Q: The target is a bacterial DUF4440 domain-containing protein.

Target sequence: MKKTFKAILILGLCICSCKKSLTSSNQNLITNDSLQLVELILDREQAMIKKDVDLVMSQFSDDATWINSQGYLFEGKRELGKFHSMFFENDSLNYYYEIGIPKIRFLDHNSALAYYSWKMFWIKKENPADTTFKEIGLMTLNAQKEKGKWQWTAITNQHTPWFFNEVKPVQIE

Starting binder: MKFDKPYWAHVYRIKVPTPDDPDDYVTVYVPVIFPDGTSEAEIEKKAKAQLKEVAKEVREELAAK

Computed backbone of the complex, before any changes:
Amino acid sequence: MKKTFKAILILGLCICSCKKSLTSSNQNLITNDSLQLVELILDREQAMIKKDVDLVMSQFSDDATWINSQGYLFEGKRELGKFHSMFFENDSLNYYYEIGIPKIRFLDHNSALAYYSWKMFWIKKENPADTTFKEIGLMTLNAQKEKGKWQWTAITNQHTPWFFNEVKPVQIE
Amino acid sequence: MKFDKPYWAHVYRIKVPTPDDPDDYVTVYVPVIFPDGTSEAEIEKKAKAQLKEVAKEVREELAAK
């Protein structure tokens, strides 16, 4: 019997937390927008796990830009699609993928910045217990809402120094 | 319309077991919202309180079904 997994999104309002500059309706809208952006982030996490190029690509604006963890710039959906397809196709290696707590900064109702850490453990397909490489990084994503739909418009993916005692990088939980 | 100050949402994930099956759960995403400049201590206090309340509310809704 298949387990039914459901995410219950609490639109339980931060009504109690609003002390000033925003009206109640503005805080309700920010709550709703944050849940929509979380859904995009979670869908990307699943797409990375499933290696689903179409799902990843559905989230980008047509002219989105991407800077990968090696500093290479990709422009537009065609280049982003080629990159993700090549990344997911690997004959000998697979990976485990997980993200940390997302943080979202709203400048207005149609414009936001999202941040989340990620961790990847590379494994051999023929021997999954054999971890060959570990990496961590931080995603910075610019988001725009147009015609009621949030999309990523510019993304920078950055490797995070693994140990840097005098700097406090974003940590995966 | 532009905000005078940015607002943040820190998005926490909690898992609430269903009452009928301890191996089954509902995942709940809880955006904790605060204006830019809120101290870390205030954020932590708000998040802790809000996560407790949301978990309680979800458990009660699951039990009432």

A: All structures here are computer models, and the effects on binding are predicted from them rather than measured.

Q: The first step changes binder Tyr25 to Arg and Thr27 to Ser. What happens?

A: Both sit in the second strand, where Tyr25 rests against target Phe5 and Thr27 grazes target Ala7 and Ile8. The variant scores level with the start, which remains the running best. Neither new residue holds a lasting contact, so the old ones probably contribute little.

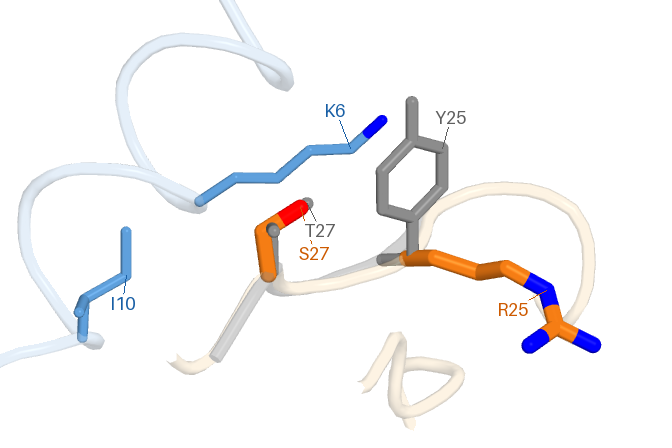
Tyr25 to Arg and Thr27 to Ser near target Lys6 and Ile10, with old side chains gray, new ones orange and target residues blue. Each close-up shows one of several predicted models, with close polar atoms joined by dashes; the description keeps to bonds found in a majority of the models.

Q: What about binder Asp24 to Gly with Asp36 to Phe?

A: Both are loop residues: Asp24 brushes target Lys3 and Thr4, and Asp36 forms a salt bridge with target Arg105. The pair underperforms in silico and is dropped. No reliable pose emerges; losing the bridge may matter, but so may the flexibility glycine adds.

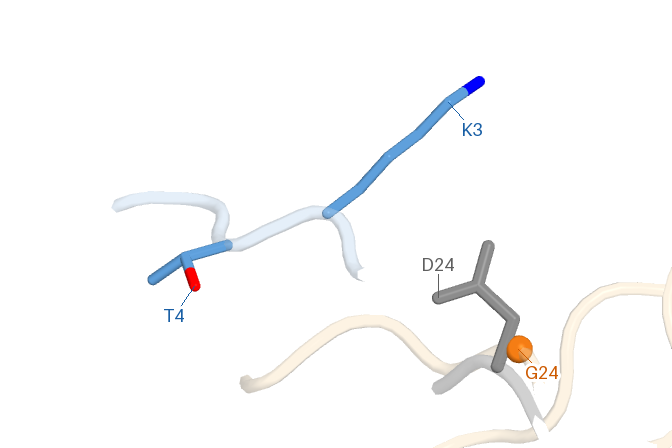
Asp24 to Gly beside target Lys3 and Thr4.

Q: And binder Tyr7 to Glu?

A: Tyr7, in the first strand, lies against target Ile30 and shares a backbone hydrogen bond with target Phe106. This edit is expected to hurt and is discarded. The binder's placement becomes uncertain, perhaps because a charge suits these hydrophobic neighbours poorly.

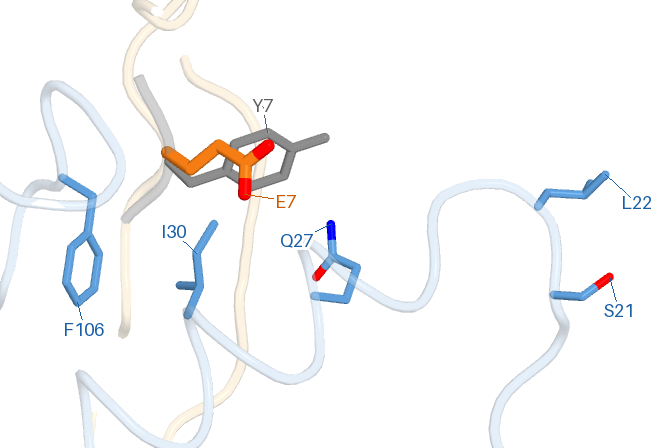
Tyr7 to Glu near target Gln27, Ile30 and Phe106.

Q: How does binder Tyr7 to Arg fare, together with Asp36 to Tyr?

A: These replace the side chains meeting target Ile30 and Arg105, respectively. The variant scores below the start, which stays. Without a dependable pose, either the charge at binder position 7 or the lost salt bridge could be responsible.

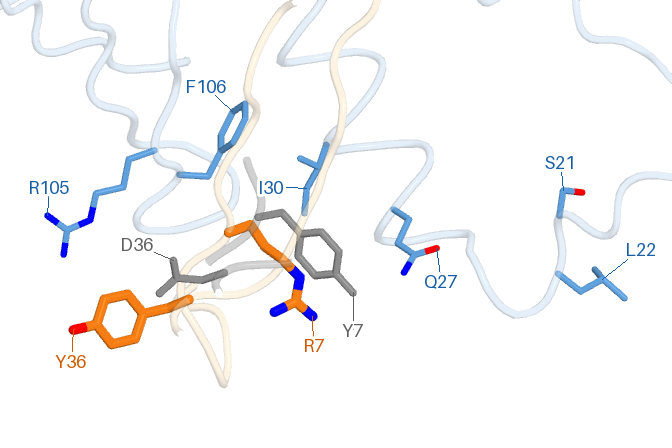
Tyr7 to Arg and Asp36 to Tyr, with target Ile30, Arg105 and Phe106.

Q: What does binder Pro6 to Met do?

A: This loop proline touches target Arg105 and Leu107. The prediction hardly moves, so proline stays. Methionine retains only the Leu107 contact, while binder Val11 picks up target Ile101 and loses its backbone bond to target Pro102. These changes may offset one another.

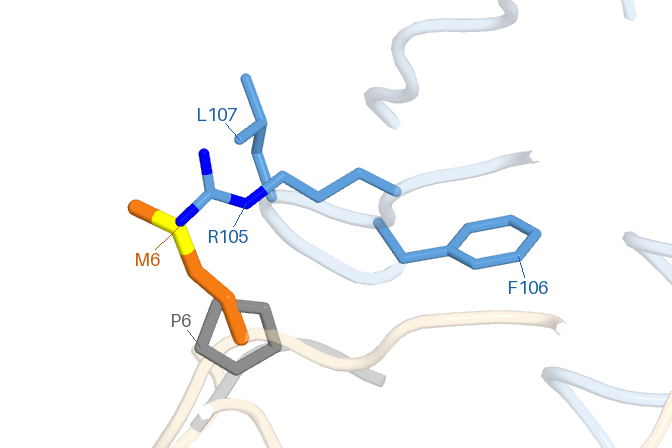
Pro6 to Met beside target Arg105, Phe106 and Leu107.

Q: The next step pairs binder Phe3 to Leu with Val11 to Ile. How does it compare?

A: Phe3, in a loop, nestles against target Ile30 and Phe106 through His109, bonding to the Leu107 backbone. Val11, in the first strand, touches target Val38 and Pro102, with a backbone bond to the latter. The pair outperforms the start in silico and becomes the running best.

Leu3 keeps its predecessor's partners except target Leu107, Ile11 adds target Ile101, and binder Lys46 gains a hydrogen bond to target Gln27. Both old backbone bonds disappear, so better hydrophobic fit may outweigh them, though neither edit can be credited alone.

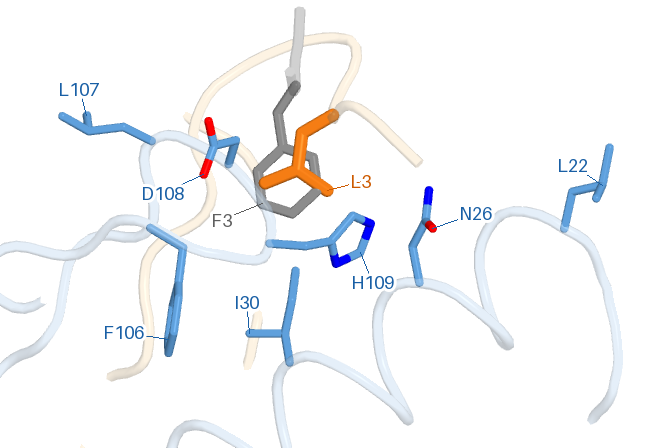
Phe3 to Leu among target Ile30, Phe106, Asp108 and His109.

Q: What follows from binder Met1 to Gly?

A: The terminal methionine leans on target His109. Glycine scores above the running best and is carried forward. It forms a backbone hydrogen bond with that histidine, plausibly because shedding the side chain lets the main chains approach.

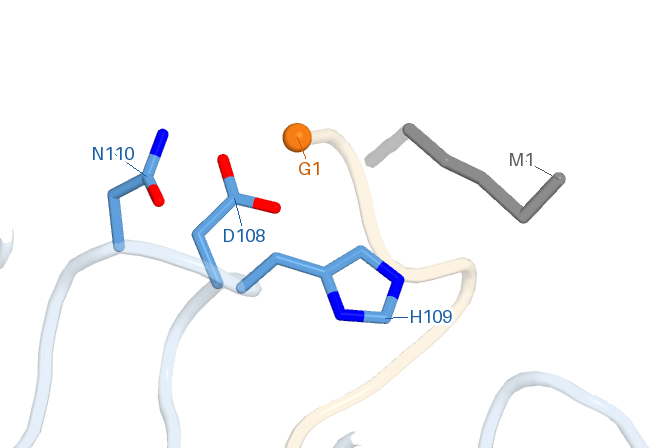
Met1 to Gly near target Asp108, His109 and Asn110.

Q: And binder Gly1 to Asp with Leu3 to Lys?

A: Gly1 holds that bond, while Leu3 sits against target Ile30, Phe106, Asp108 and His109, its backbone bonding to Asp108. Together the edits are expected to hurt, and neither is kept. Both positions lose steady contact and the pose shifts. Binder Pro6 leaves target Leu107, although binder Ile11 and Tyr29 reach target Ile104 and Leu9, respectively. Charged side chains may favor water over this partly hydrophobic patch.

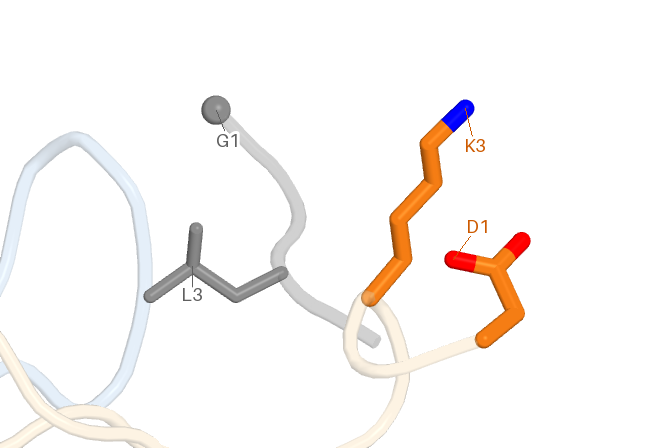
Gly1 to Asp and Leu3 to Lys, with no target residue close enough to draw.

Q: What about binder Arg13 to Gln with Glu57 to Asp?

A: Arg13, in the first strand, contacts target Ile101; Glu57, in the helix, skims target Cys18. The result is about even, leaving the running best unchanged. Gln13 still meets target Ile101, suggesting that this contact needs no charge, and Asp57 only grazes target Ser17.

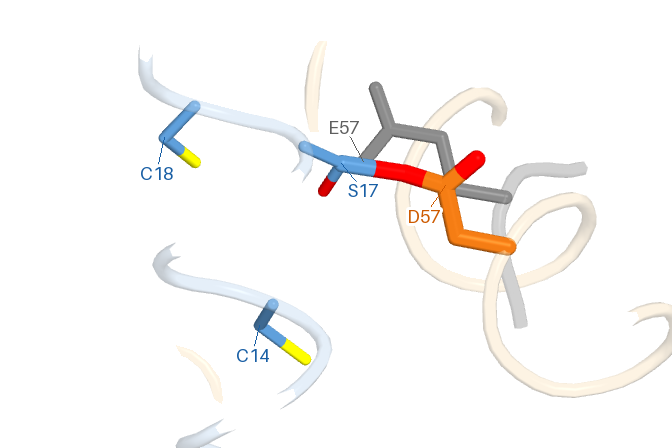
Glu57 to Asp near target Cys14, Ser17 and Cys18.

Q: How does binder Tyr7 to Gln do?

A: Tyrosine again starts against target Ile30, backbone-bonded to target Phe106. Glutamine scores about the same and is not adopted. It preserves both interactions, though the pose shifts and binder Leu3 loses its bond to target Asp108, as binder Ile33 leaves target Thr31. The ring appears dispensable, so charge may better explain the glutamate and arginine results.

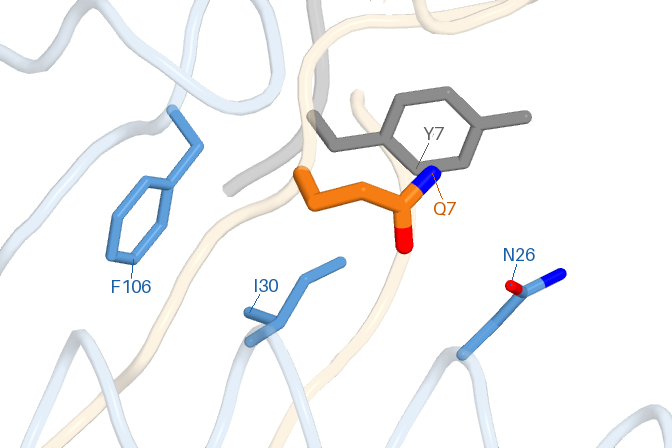
Tyr7 to Gln beside target Asn26, Ile30 and Phe106.

Q: And binder Val58 to Ile?

A: This helix valine rests on target Ile10. The edit makes no clear predicted difference, so valine remains. Isoleucine just brushes target Leu13, while binder Leu3 loses its bond to target Asp108 and binder Pro6 leaves target Leu107. Those interactions seem to matter little.

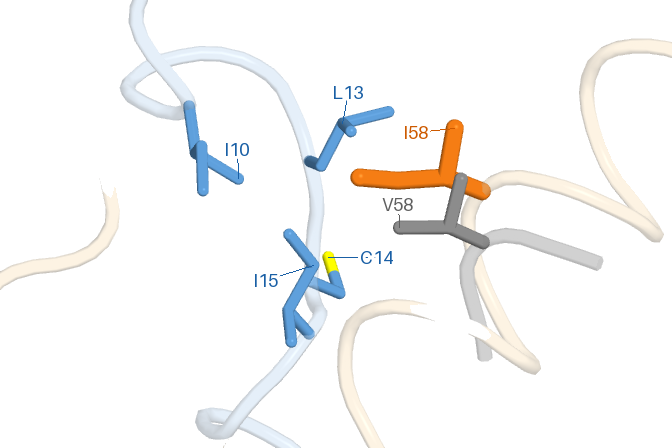
Val58 to Ile near target Ile10, Leu13 and Ile15.

Q: What comes of binder Ala9 to Asp with Lys46 to Tyr?

A: Ala9, in the first strand, pairs its backbone with target Ile104; Lys46, in the helix, lightly contacts target Gln27. This variant scores far below the running best and is dropped. It yields no trustworthy pose. Burying aspartate could disrupt the strand pairing, but the tyrosine may also contribute.

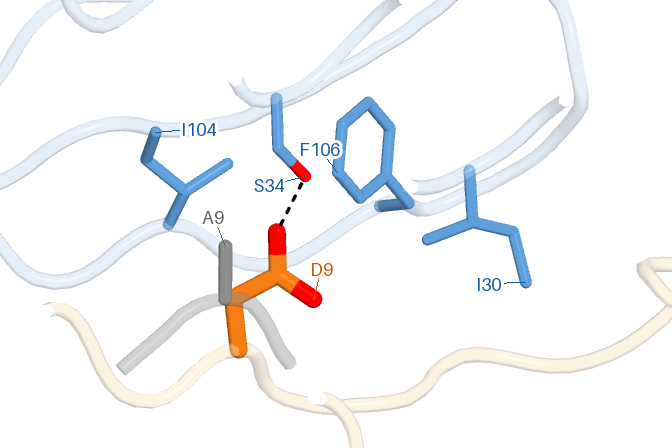
Ala9 to Asp among target Ile30, Ser34, Ile104 and Phe106.

Q: What about binder Arg13 to Lys?

A: Arginine lies against target Ile101. The edit is neutral in silico and is not retained. The pose shifts and binder Val58 gains target Leu11, but lysine keeps the isoleucine contact. Like arginine and glutamine, it probably offers enough hydrocarbon chain to do so.

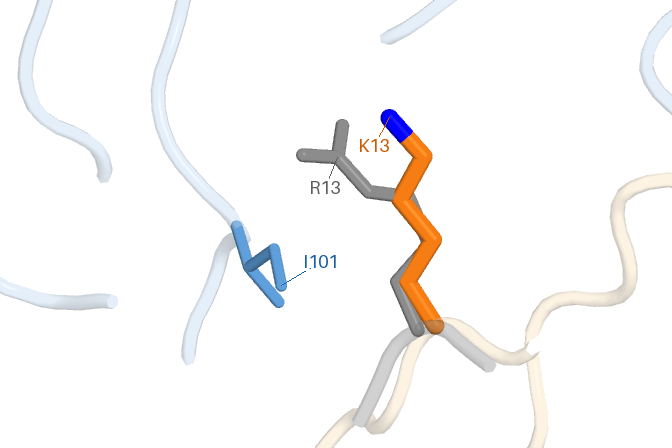
Arg13 to Lys beside target Ile101.

Q: How does the step with binder Ile33 to Val and Asp36 to Glu turn out?

A: Ile33, in the second strand, touches target Gln27, Ile30 and Thr31, while Asp36 bridges to target Arg105. The pair is expected to help and joins the running best. Both new residues keep the same partners, while binder Leu3 loses its bond to target Asp108 and binder Pro6 leaves target Leu107. The contacts do not explain the gain or show which edit provides it.

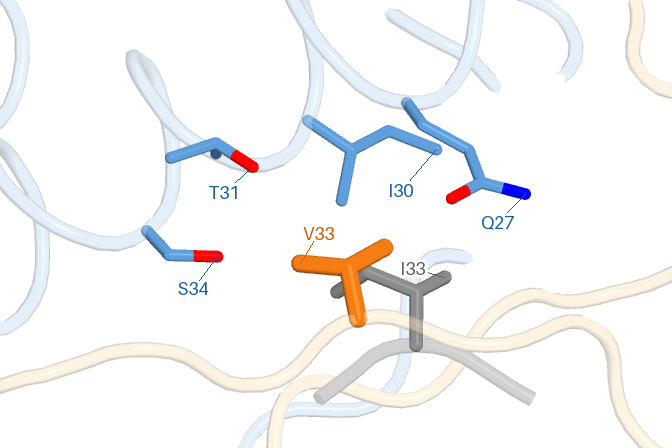
Ile33 to Val near target Gln27, Ile30 and Thr31.

Q: And binder Leu3 to Ser with Pro31 to Ser?

A: Leu3 now meets target Asn26, Ile30, Phe106, Asp108 and His109; Pro31, in the second strand, rests on target Ser34 and Leu35. The variant underperforms in silico and is set aside. Ser3 holds no lasting contact, whereas Ser31 keeps target Leu35 and hydrogen-bonds to target Ser34. Binder His10 loses target Lys103, and binder Val33 and Lys46 lose target Gln27. As with lysine, a polar residue at binder position 3 may release the loop, though neither step isolates that effect.

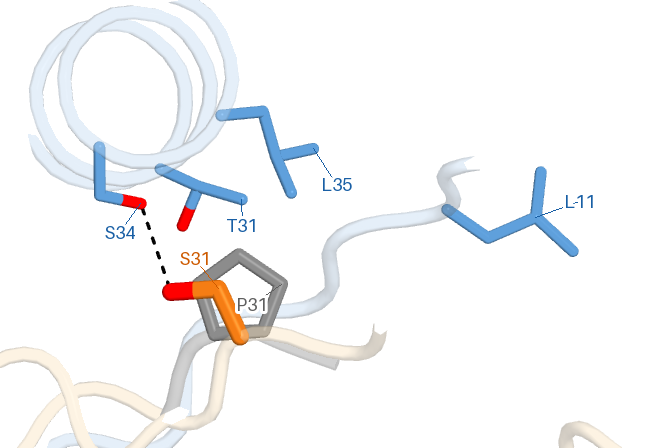
Pro31 to Ser beside target Thr31, Ser34 and Leu35.

Q: What do binder Glu57 to Asp and Glu61 to Asn do?

A: In the helix, Glu57 contacts target Ile15 and Glu61 skims target Leu13. The variant scores on a par with the running best, which stands. Neither shorter side chain keeps a steady contact, suggesting that this end of the helix adds little.

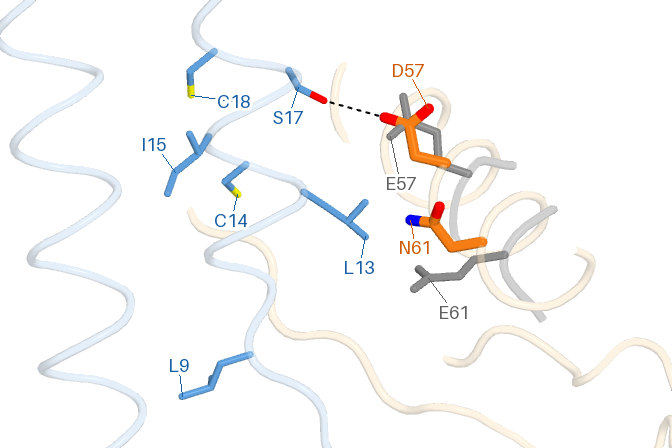
Glu57 to Asp and Glu61 to Asn near target Leu13, Ile15 and Cys18.

Q: Which design is best overall?

A: The binder carrying Met1 to Gly, Phe3 to Leu, Val11 to Ile, Ile33 to Val and Asp36 to Glu scores far above the start, with a confidently predicted interface.

Its sequence: GKLDKPYWAHIYRIKVPTPDDPDDYVTVYVPVVFPEGTSEAEIEKKAKAQLKEVAKEVREELAAK

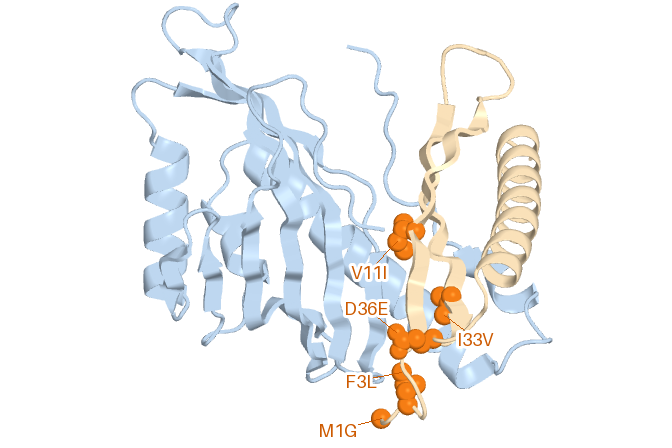
The whole final complex, with the target pale blue, the binder pale orange and side chains that differ from the start as orange spheres.

Q: What does this target want from a binder?

A: The predictions favor a strand whose backbone pairs with target Phe106 and Ile104 through binder positions 7 and 9, with uncharged tyrosine or glutamine at 7 and alanine retained at 9. Around it, they favor hydrophobic side chains: binder Leu3 against target Ile30 and Phe106, binder Ile11 against target Val38 and Ile101, and binder Val33 against target Ile30. Binder Trp8, Tyr29 and Pro31 also line the modelled interface, though none is varied alone.

At the edges, they favor binder Gly1 bonding to target His109 and an acidic residue, glutamate in the best design, at binder position 36 facing target Arg105. Binder positions 6, 13, 25, 27, 57, 58 and 61 tolerate the replacements tried. The predictions argue against charge at 7 or 9, polar residues at 3 and aromatics at 36, although among these only Tyr7 to Glu is assessed in isolation.